Engineer: The target is the Streptoalloteichus immunity protein Imm1: MTYALDVYYYRHDDADSDEPTIVRTRAELDSLIDYIASHEQPNPPVLYARERPRRGRRQRPDHQLTFDLSAAADVGALAYLGEDPDEPGENATGAWVTHTELPVGDAPPLYLDKHVPYQFPTSSALPLERVRAALHEFMTTGQRPRCVQWQDWVRS

The starting design is a 67-residue minibinder: SLNFSEELLEREVKYLSETKEVTPGTISGYFREIIEKVTGIKVDDLTLDQNNEIHDKLMEFYIKYHF

Computed backbone of the complex, before any changes:
Amino acid sequence: MTYALDVYYYRHDDADSDEPTIVRTRAELDSLIDYIASHEQPNPPVLYARERPRRGRRQRPDHQLTFDLSAAADVGALAYLGEDPDEPGENATGAWVTHTELPVGDAPPLYLDKHVPYQFPTSSALPLERVRAALHEFMTTGQRPRCVQWQDWVRS
Amino acid sequence: SLNFSEELLEREVKYLSETKEVTPGTISGYFREIIEKVTGIKVDDLTLDQNNEIHDKLMEFYIKYHF
Repeated sequence: MTYALDVYYYRHDDADSDEPTIVRTRAELDSLIDYIASHEQPNPPVLYARERPRRGRRQRPDHQLTFDLSAAADVGALAYLGEDPDEPGENATGAWVTHTELPVGDAPPLYLDKHVPYQFPTSSALPLERVRAALHEFMTTGQRPRCVQWQDWVRS
Repeated sequence: SLNFSEELLEREVKYLSETKEVTPGTISGYFREIIEKVTGIKVDDLTLDQNNEIHDKLMEFYIKYHF
């Protein structure tokens, strides 16, 4: 089963819109990733899987995926909020960022928020092909991607 | 190290979660306002380490109350 995605990102031709772009196909997702890679984002894009349930009085999504990338350096990183896929049925929300044991040398800073600012750890930076694969898996499963490694977002 | 009240930060994040329609387009502005209220320091005057310190704690509370 494939999820439709709500994607919040900056569009130069519609800069003041607060509405998400709906992505329904793999080809649309690849086109969106290519656009983001070639057009500077004032803040990292945010994605929700549309068919997932909403929770609580305010009917908020029960998850969130965000990512940042640098096409020039061929790297990116992802952050996920939601249920731990390895402990299904547990209703505790966790937060993770990507992790690699083989960091990309001289990678530029990647951001969780460019306005505060707030950076990914350097160990979150993956080759862009891995970020693209993770985004496609998210579209397929609606869950935290398994094709990349994760570390706790907030370090102790 | 940055001096701030974690209790005040938690209250501000809880209030945000209970009273505002938070979107990806508005959340950074709210976070900046909260950080400045809690620290008494403009975000642009904080060091990277100070931002990381308070933002990590802010995210802990955001996860607790938003989801």

How does it sit?

Analyst: All structures and binding effects here are computed predictions, not measurements. The binder's first helix and following loop meet target R58 and R60, while binder P24 rests on target Y8 and V46. Helix 2 hydrogen-bonds to target N43, D113 and H115. Helix 3 runs from target V116, Y118 and Q119 past W153 to L81.

Engineer: Binder F31 grazes target V116, and binder R32 hydrogen-bonds to target H115's backbone. Does F31→L + R32→M strengthen or weaken the predicted complex?

Analyst: It weakens it. Leucine makes no lasting contact, and methionine only brushes target H115 and V116. The lost bond or the lost ring could be responsible.

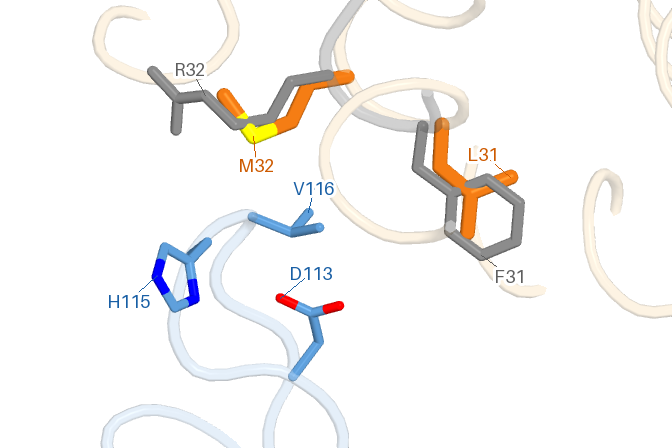
R32→M and F31→L near target D113, H115 and V116, with old side chains gray, new ones orange and target residues blue. Here and below, any dashes link polar atoms that lie close in one sampled model; only those that persist from model to model count as bonds in the text.

Engineer: Binder S17 has a backbone hydrogen bond with target R60, E21 salt-bridges target R58, and L48 touches target Q119. Is S17→E + E21→N + L48→K predicted to stick better?

Analyst: No, worse. Glutamate 17 adds a salt bridge to target R60, but asparagine and lysine scarcely reach the old partners, probably outweighing that gain.

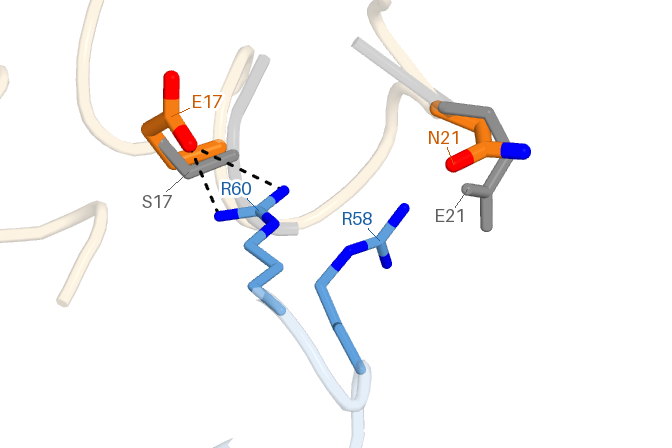
S17→E and E21→N beside target R58 and R60.

Engineer: Binder Y65, in helix 3, only skims target R60. True or false: Y65→P is predicted to bind less well than the running best.

Analyst: True, far less well, and no reliable pose emerges. Proline lacks the amide hydrogen a helix needs, so it probably disrupts this end of the binder.

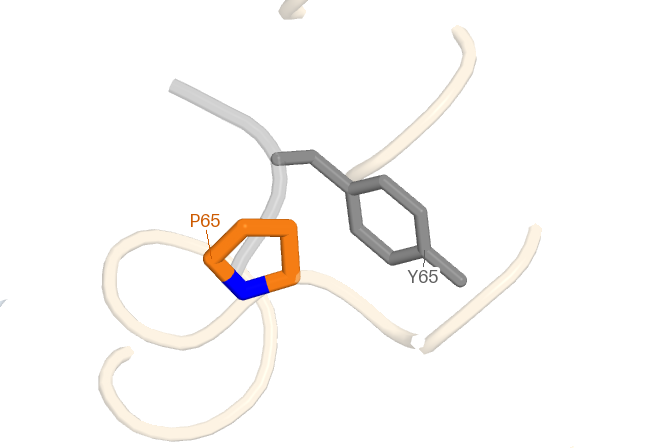
Y65→P laid onto the earlier pose, with no target residue close enough to draw.

Engineer: Binder E21 pairs with target R58, while D56 hydrogen-bonds to target Y118 and touches target V154. Does E21→L + D56→N make a weaker binder in the predictions?

Analyst: Yes, weaker. Asparagine keeps the bond but leaves target V154, and leucine cannot form a salt bridge. Either loss may matter.

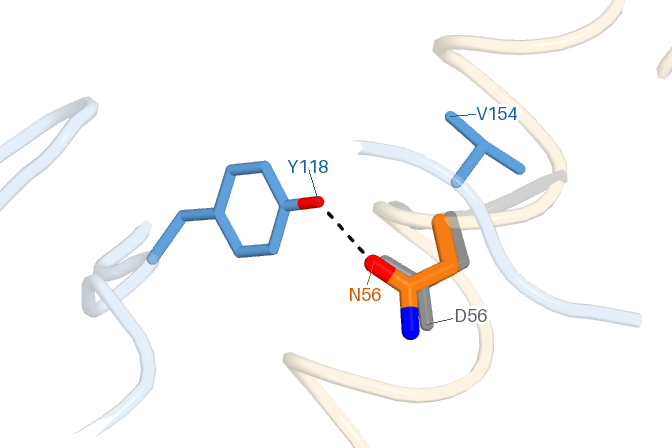
D56→N beside target Y118 and V154.

Engineer: Binder S17 bonds to target R60, and loop residue V43 rests on target V116. Does S17→D + V43→I strengthen or weaken the modelled complex?

Analyst: It does neither. Aspartate salt-bridges target R58 and R60, and isoleucine keeps valine's contact. Exposed charge pairs may barely repay the cost of shedding water. The starting design remains the running best.

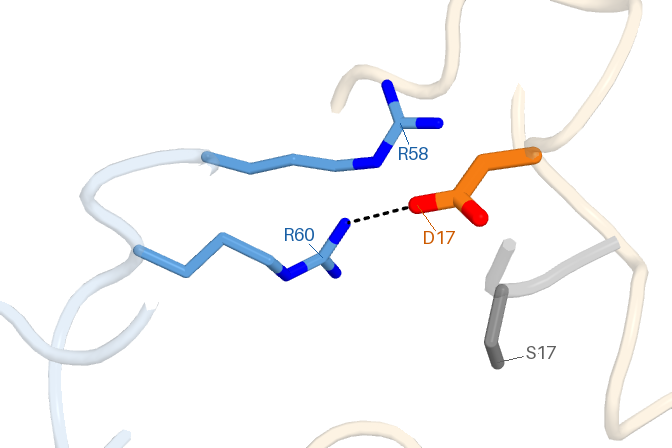
S17→D near target R58 and R60, with the old binder laid onto the new pose.

Engineer: Binder E21 pairs with target R58, and P24 sits against target Y8 and V46. Does E21→L + P24→M improve predicted binding?

Analyst: No, it becomes much worse. Leucine has no stable contact, and methionine leaves target V46 to lie along Y8, Y9 and Y10. Compact, rigid proline may both fit this spot and shape the loop.

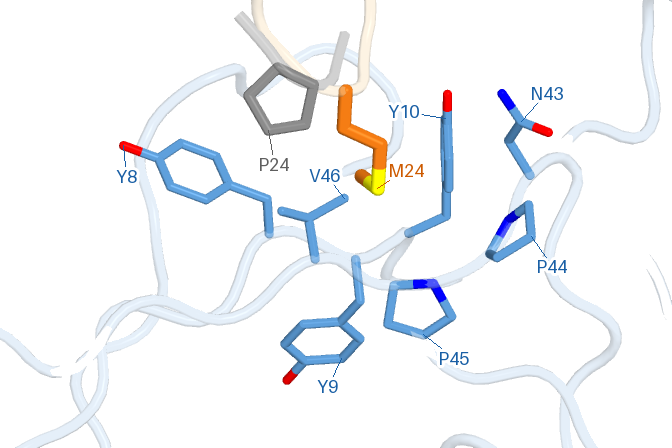
P24→M among target Y8, Y9, Y10 and V46.

Engineer: Binder I63 touches target L81, T93 and A95, and terminal F67 touches target D62, H63, L81 and T93. True or false: I63→M + F67→Y lowers predicted binding.

Analyst: True. Tyrosine keeps the same partners, while methionine trades target T93 for G94. Branched isoleucine may fit better, though the mutations aren't separated.

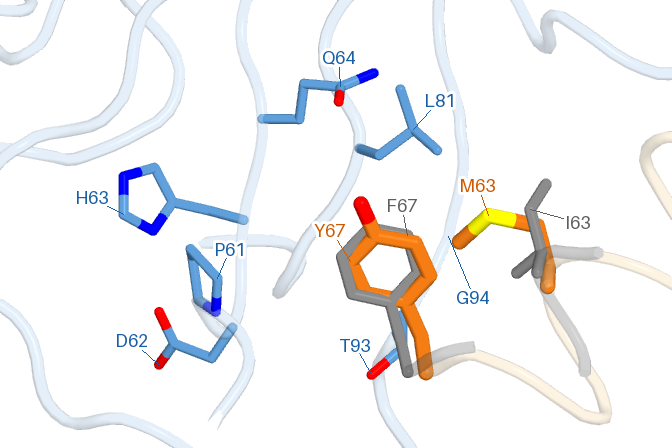
F67→Y and I63→M near target H63, L81, T93 and G94.

Engineer: Binder S28 hydrogen-bonds to target N43 and D113 and touches H115; binder H66 bonds to target R60. Is S28→T + H66→E expected to be a weaker binder?

Analyst: Yes, weaker. Glutamate salt-bridges target R60, but binder S17 loses its bond there, and threonine retains only target D113. Its extra methyl may disturb a tight polar site.

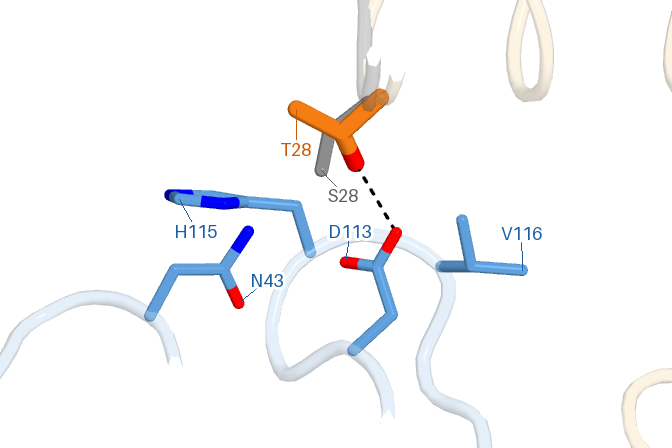
S28→T beside target N43, D113 and H115.

Engineer: Binder E18 has a backbone bond with target R58, V43 touches target V116, and H55 touches target V116 and Y118. Does E18→Y + V43→L + H55→W strengthen or weaken the predicted complex?

Analyst: It weakens it greatly. Tyrosine shifts to target R57, leucine keeps valine's contact, and tryptophan reaches target D113. Binder R32 loses its bond to target H115, so crowding by tryptophan is one possible cause.

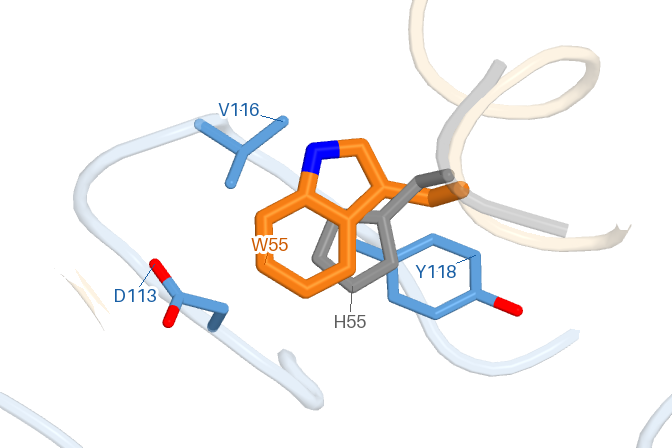
H55→W near target D113, V116 and Y118.

Engineer: Binder N51, in helix 3, lies against target V116. Would you expect N51→I to stick better?

Analyst: Yes, predicted binding improves, making this variant the running best. Isoleucine settles on target P117, and binder R32 gains a bond to target V116's backbone, although binder V43 loses its contact. A nonpolar side chain plausibly suits the proline ring.

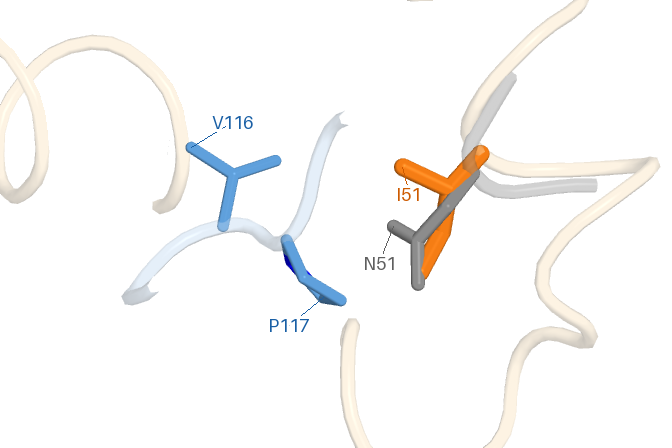
N51→I beside target V116 and P117.

Engineer: Binder S28 bonds to target N43 and D113. True or false: with S28→I, predicted binding falls below the running best.

Analyst: True, far below. Isoleucine touches target N43 and H115 but makes neither hydrogen bond. This lone mutation suggests the site needs serine's small, hydroxyl-bearing side chain.

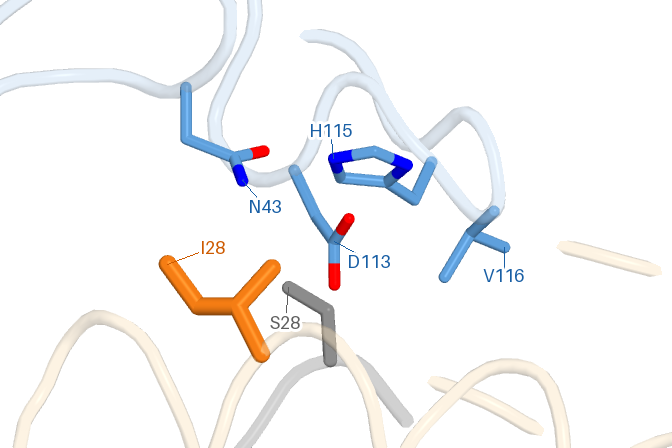
S28→I among target N43, D113 and H115.

Engineer: Binder K20 has a backbone bond with target R60, F31 grazes target V116, and R32 bonds to the backbone of target H115 and V116. Does K20→R + F31→Q + R32→H make a weaker binder in the model?

Analyst: Yes, much weaker. Those bonds survive and glutamine touches target V116, but binder S28 slips off target H115, and binder I63 off target L81. The contacts hardly explain so large a drop; perhaps phenylalanine supports the binder's core.

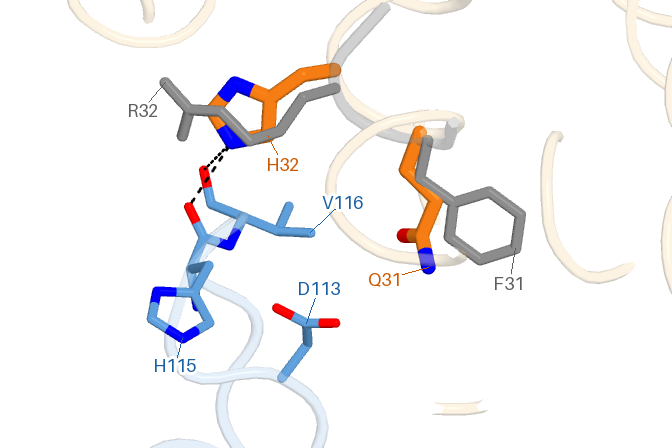
R32→H and F31→Q near target D113, H115 and V116.

Engineer: Binder loop residue T26 has no lasting target contact, while H55 leans on target V116 and Y118. Does T26→N + H55→S strengthen or weaken the computed complex?

Analyst: It strengthens it, and both mutations join isoleucine 51 in the running best. Asparagine 26 stays off the target, serine keeps target Y118, and binder N52 gains hydrogen bonds to target Q119. A smaller residue at 55 may let helix 3 settle closer, though neither mutation is isolated.

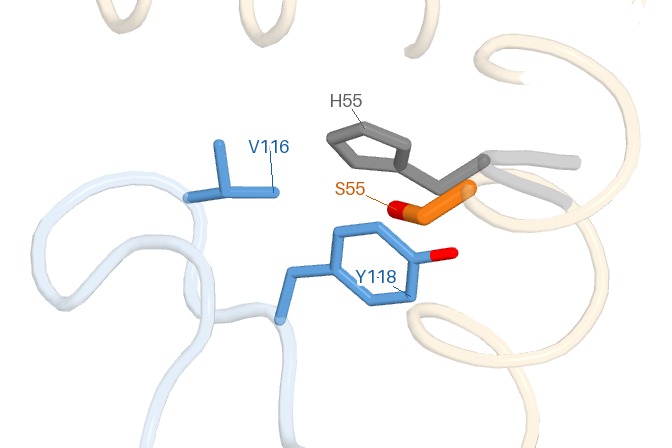
H55→S beside target V116 and Y118.

Engineer: Binder I51 touches target P117, N52 bonds to target Q119, and H66 bonds to target R60. Is I51→T + N52→Q + H66→Y predicted to hold on better?

Analyst: Yes, and all three carry forward. Threonine touches target V116 and P117 and bonds to the latter's backbone. Glutamine lies against target Y118 and Q119, keeping the backbone bond, and tyrosine rests on target R60 with a backbone bond. Combining packing with hydrogen bonding may explain the shared gain.

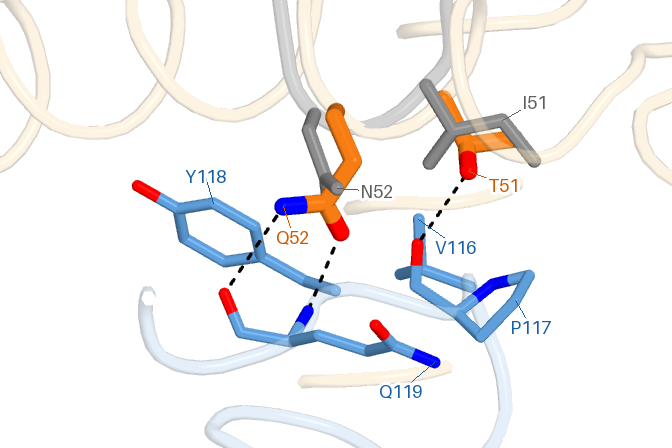
N52→Q and I51→T along target V116, P117, Y118 and Q119.

Engineer: Binder E21 now only brushes target R58, while P24 still meets target Y8 and V46. True or false: E21→D + P24→I is predicted to bind less well.

Analyst: True. Aspartate gains a salt bridge to target R60, but isoleucine loses target V46. That again suggests proline's shape matters.

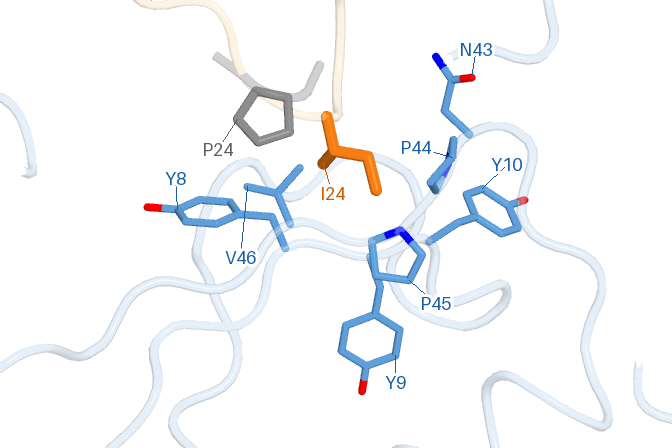
P24→I near target Y8, Y9, Y10 and V46.

Engineer: Binder V43 touches target V116 again, and Q52 engages target Y118 and Q119. Does V43→R + Q52→I give a weaker predicted binder?

Analyst: Yes, far weaker. Both new side chains merely graze the target, and binder R32 and T51 lose their bonds to its backbone. Charge beside a nonpolar patch and removal of glutamine's amide could both contribute.

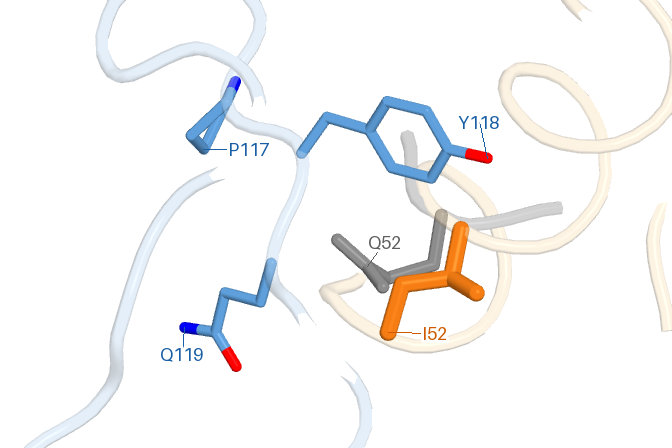
Q52→I beside target P117, Y118 and Q119.

Engineer: Binder K20, R32 and D56 hydrogen-bond to target R60, H115 and Y118, respectively. Does K20→D + R32→V + D56→I strengthen or weaken the predicted complex?

Analyst: Neither, so the running best stays. Aspartate salt-bridges target R58, valine touches target H115 and V116, and isoleucine meets target Y118 and V154. The old bonds seem dispensable when other contacts compensate.

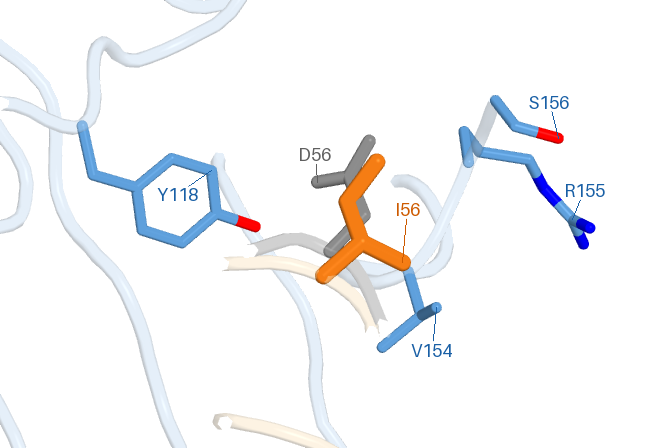
D56→I near target Y118 and V154.

Engineer: Binder K20 bonds to target R60, P24 touches target Y8 and V46, and M59 touches target Y118, W153 and V154. Does K20→W + P24→W + M59→V improve modelled binding?

Analyst: No, it becomes far worse. Positions 20 and 59 keep their partners, but tryptophan 24 spreads from target Y8 to P42 and N43, and binder S28 loses its hydrogen bonds. The bulky ring probably disrupts that neighboring polar site.

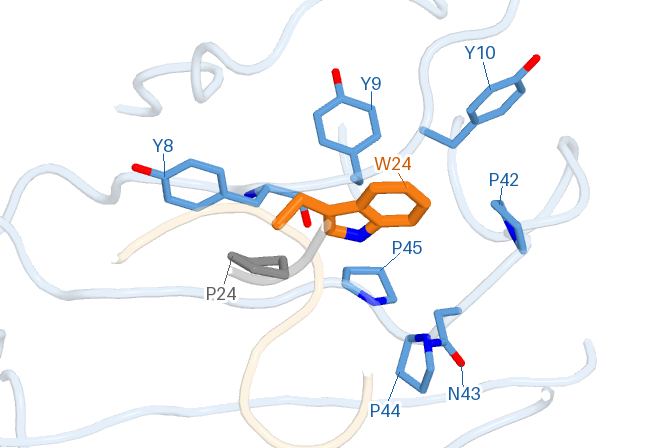
P24→W among target Y8, Y9, Y10, P42 and N43.

Engineer: Which design is best overall?

Analyst: The one carrying T26→N + N51→T + N52→Q + H55→S + H66→Y. It is predicted to bind far better than the start, with a confidently modelled interface: SLNFSEELLEREVKYLSETKEVTPGNISGYFREIIEKVTGIKVDDLTLDQTQEISDKLMEFYIKYYF

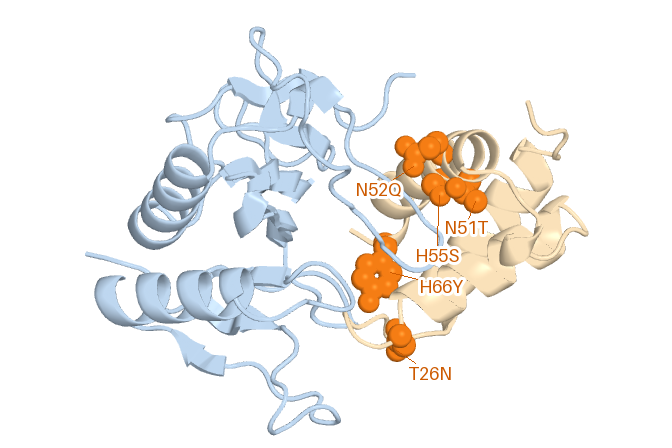
The final complex, with the target pale blue, the binder pale orange and side chains differing from the start as orange spheres.

Engineer: What does this target want from a binder?

Analyst: The predictions favor a helix fitted closely along target V116 to Q119, with binder T51 and Q52 both packing and bonding to the backbone, and a small residue at 55. They favor serine at binder 28 for target N43 and D113, and proline at binder 24 for target Y8 and V46. Nonpolar binder V43, L48, M59, I63 and F67 supply further packing. Binder S17, E18, K20 and Y66 hold target R58 and R60 through backbone bonds, and variants adding salt bridges there bring no net predicted gain.

The predictions disfavor proline in helix 3 and larger side chains at 28. Less certainly, because those mutations come in combinations, they also disfavor bulk at 24 or 55, charge at 43, a nonpolar residue at 52 and replacing binder F31.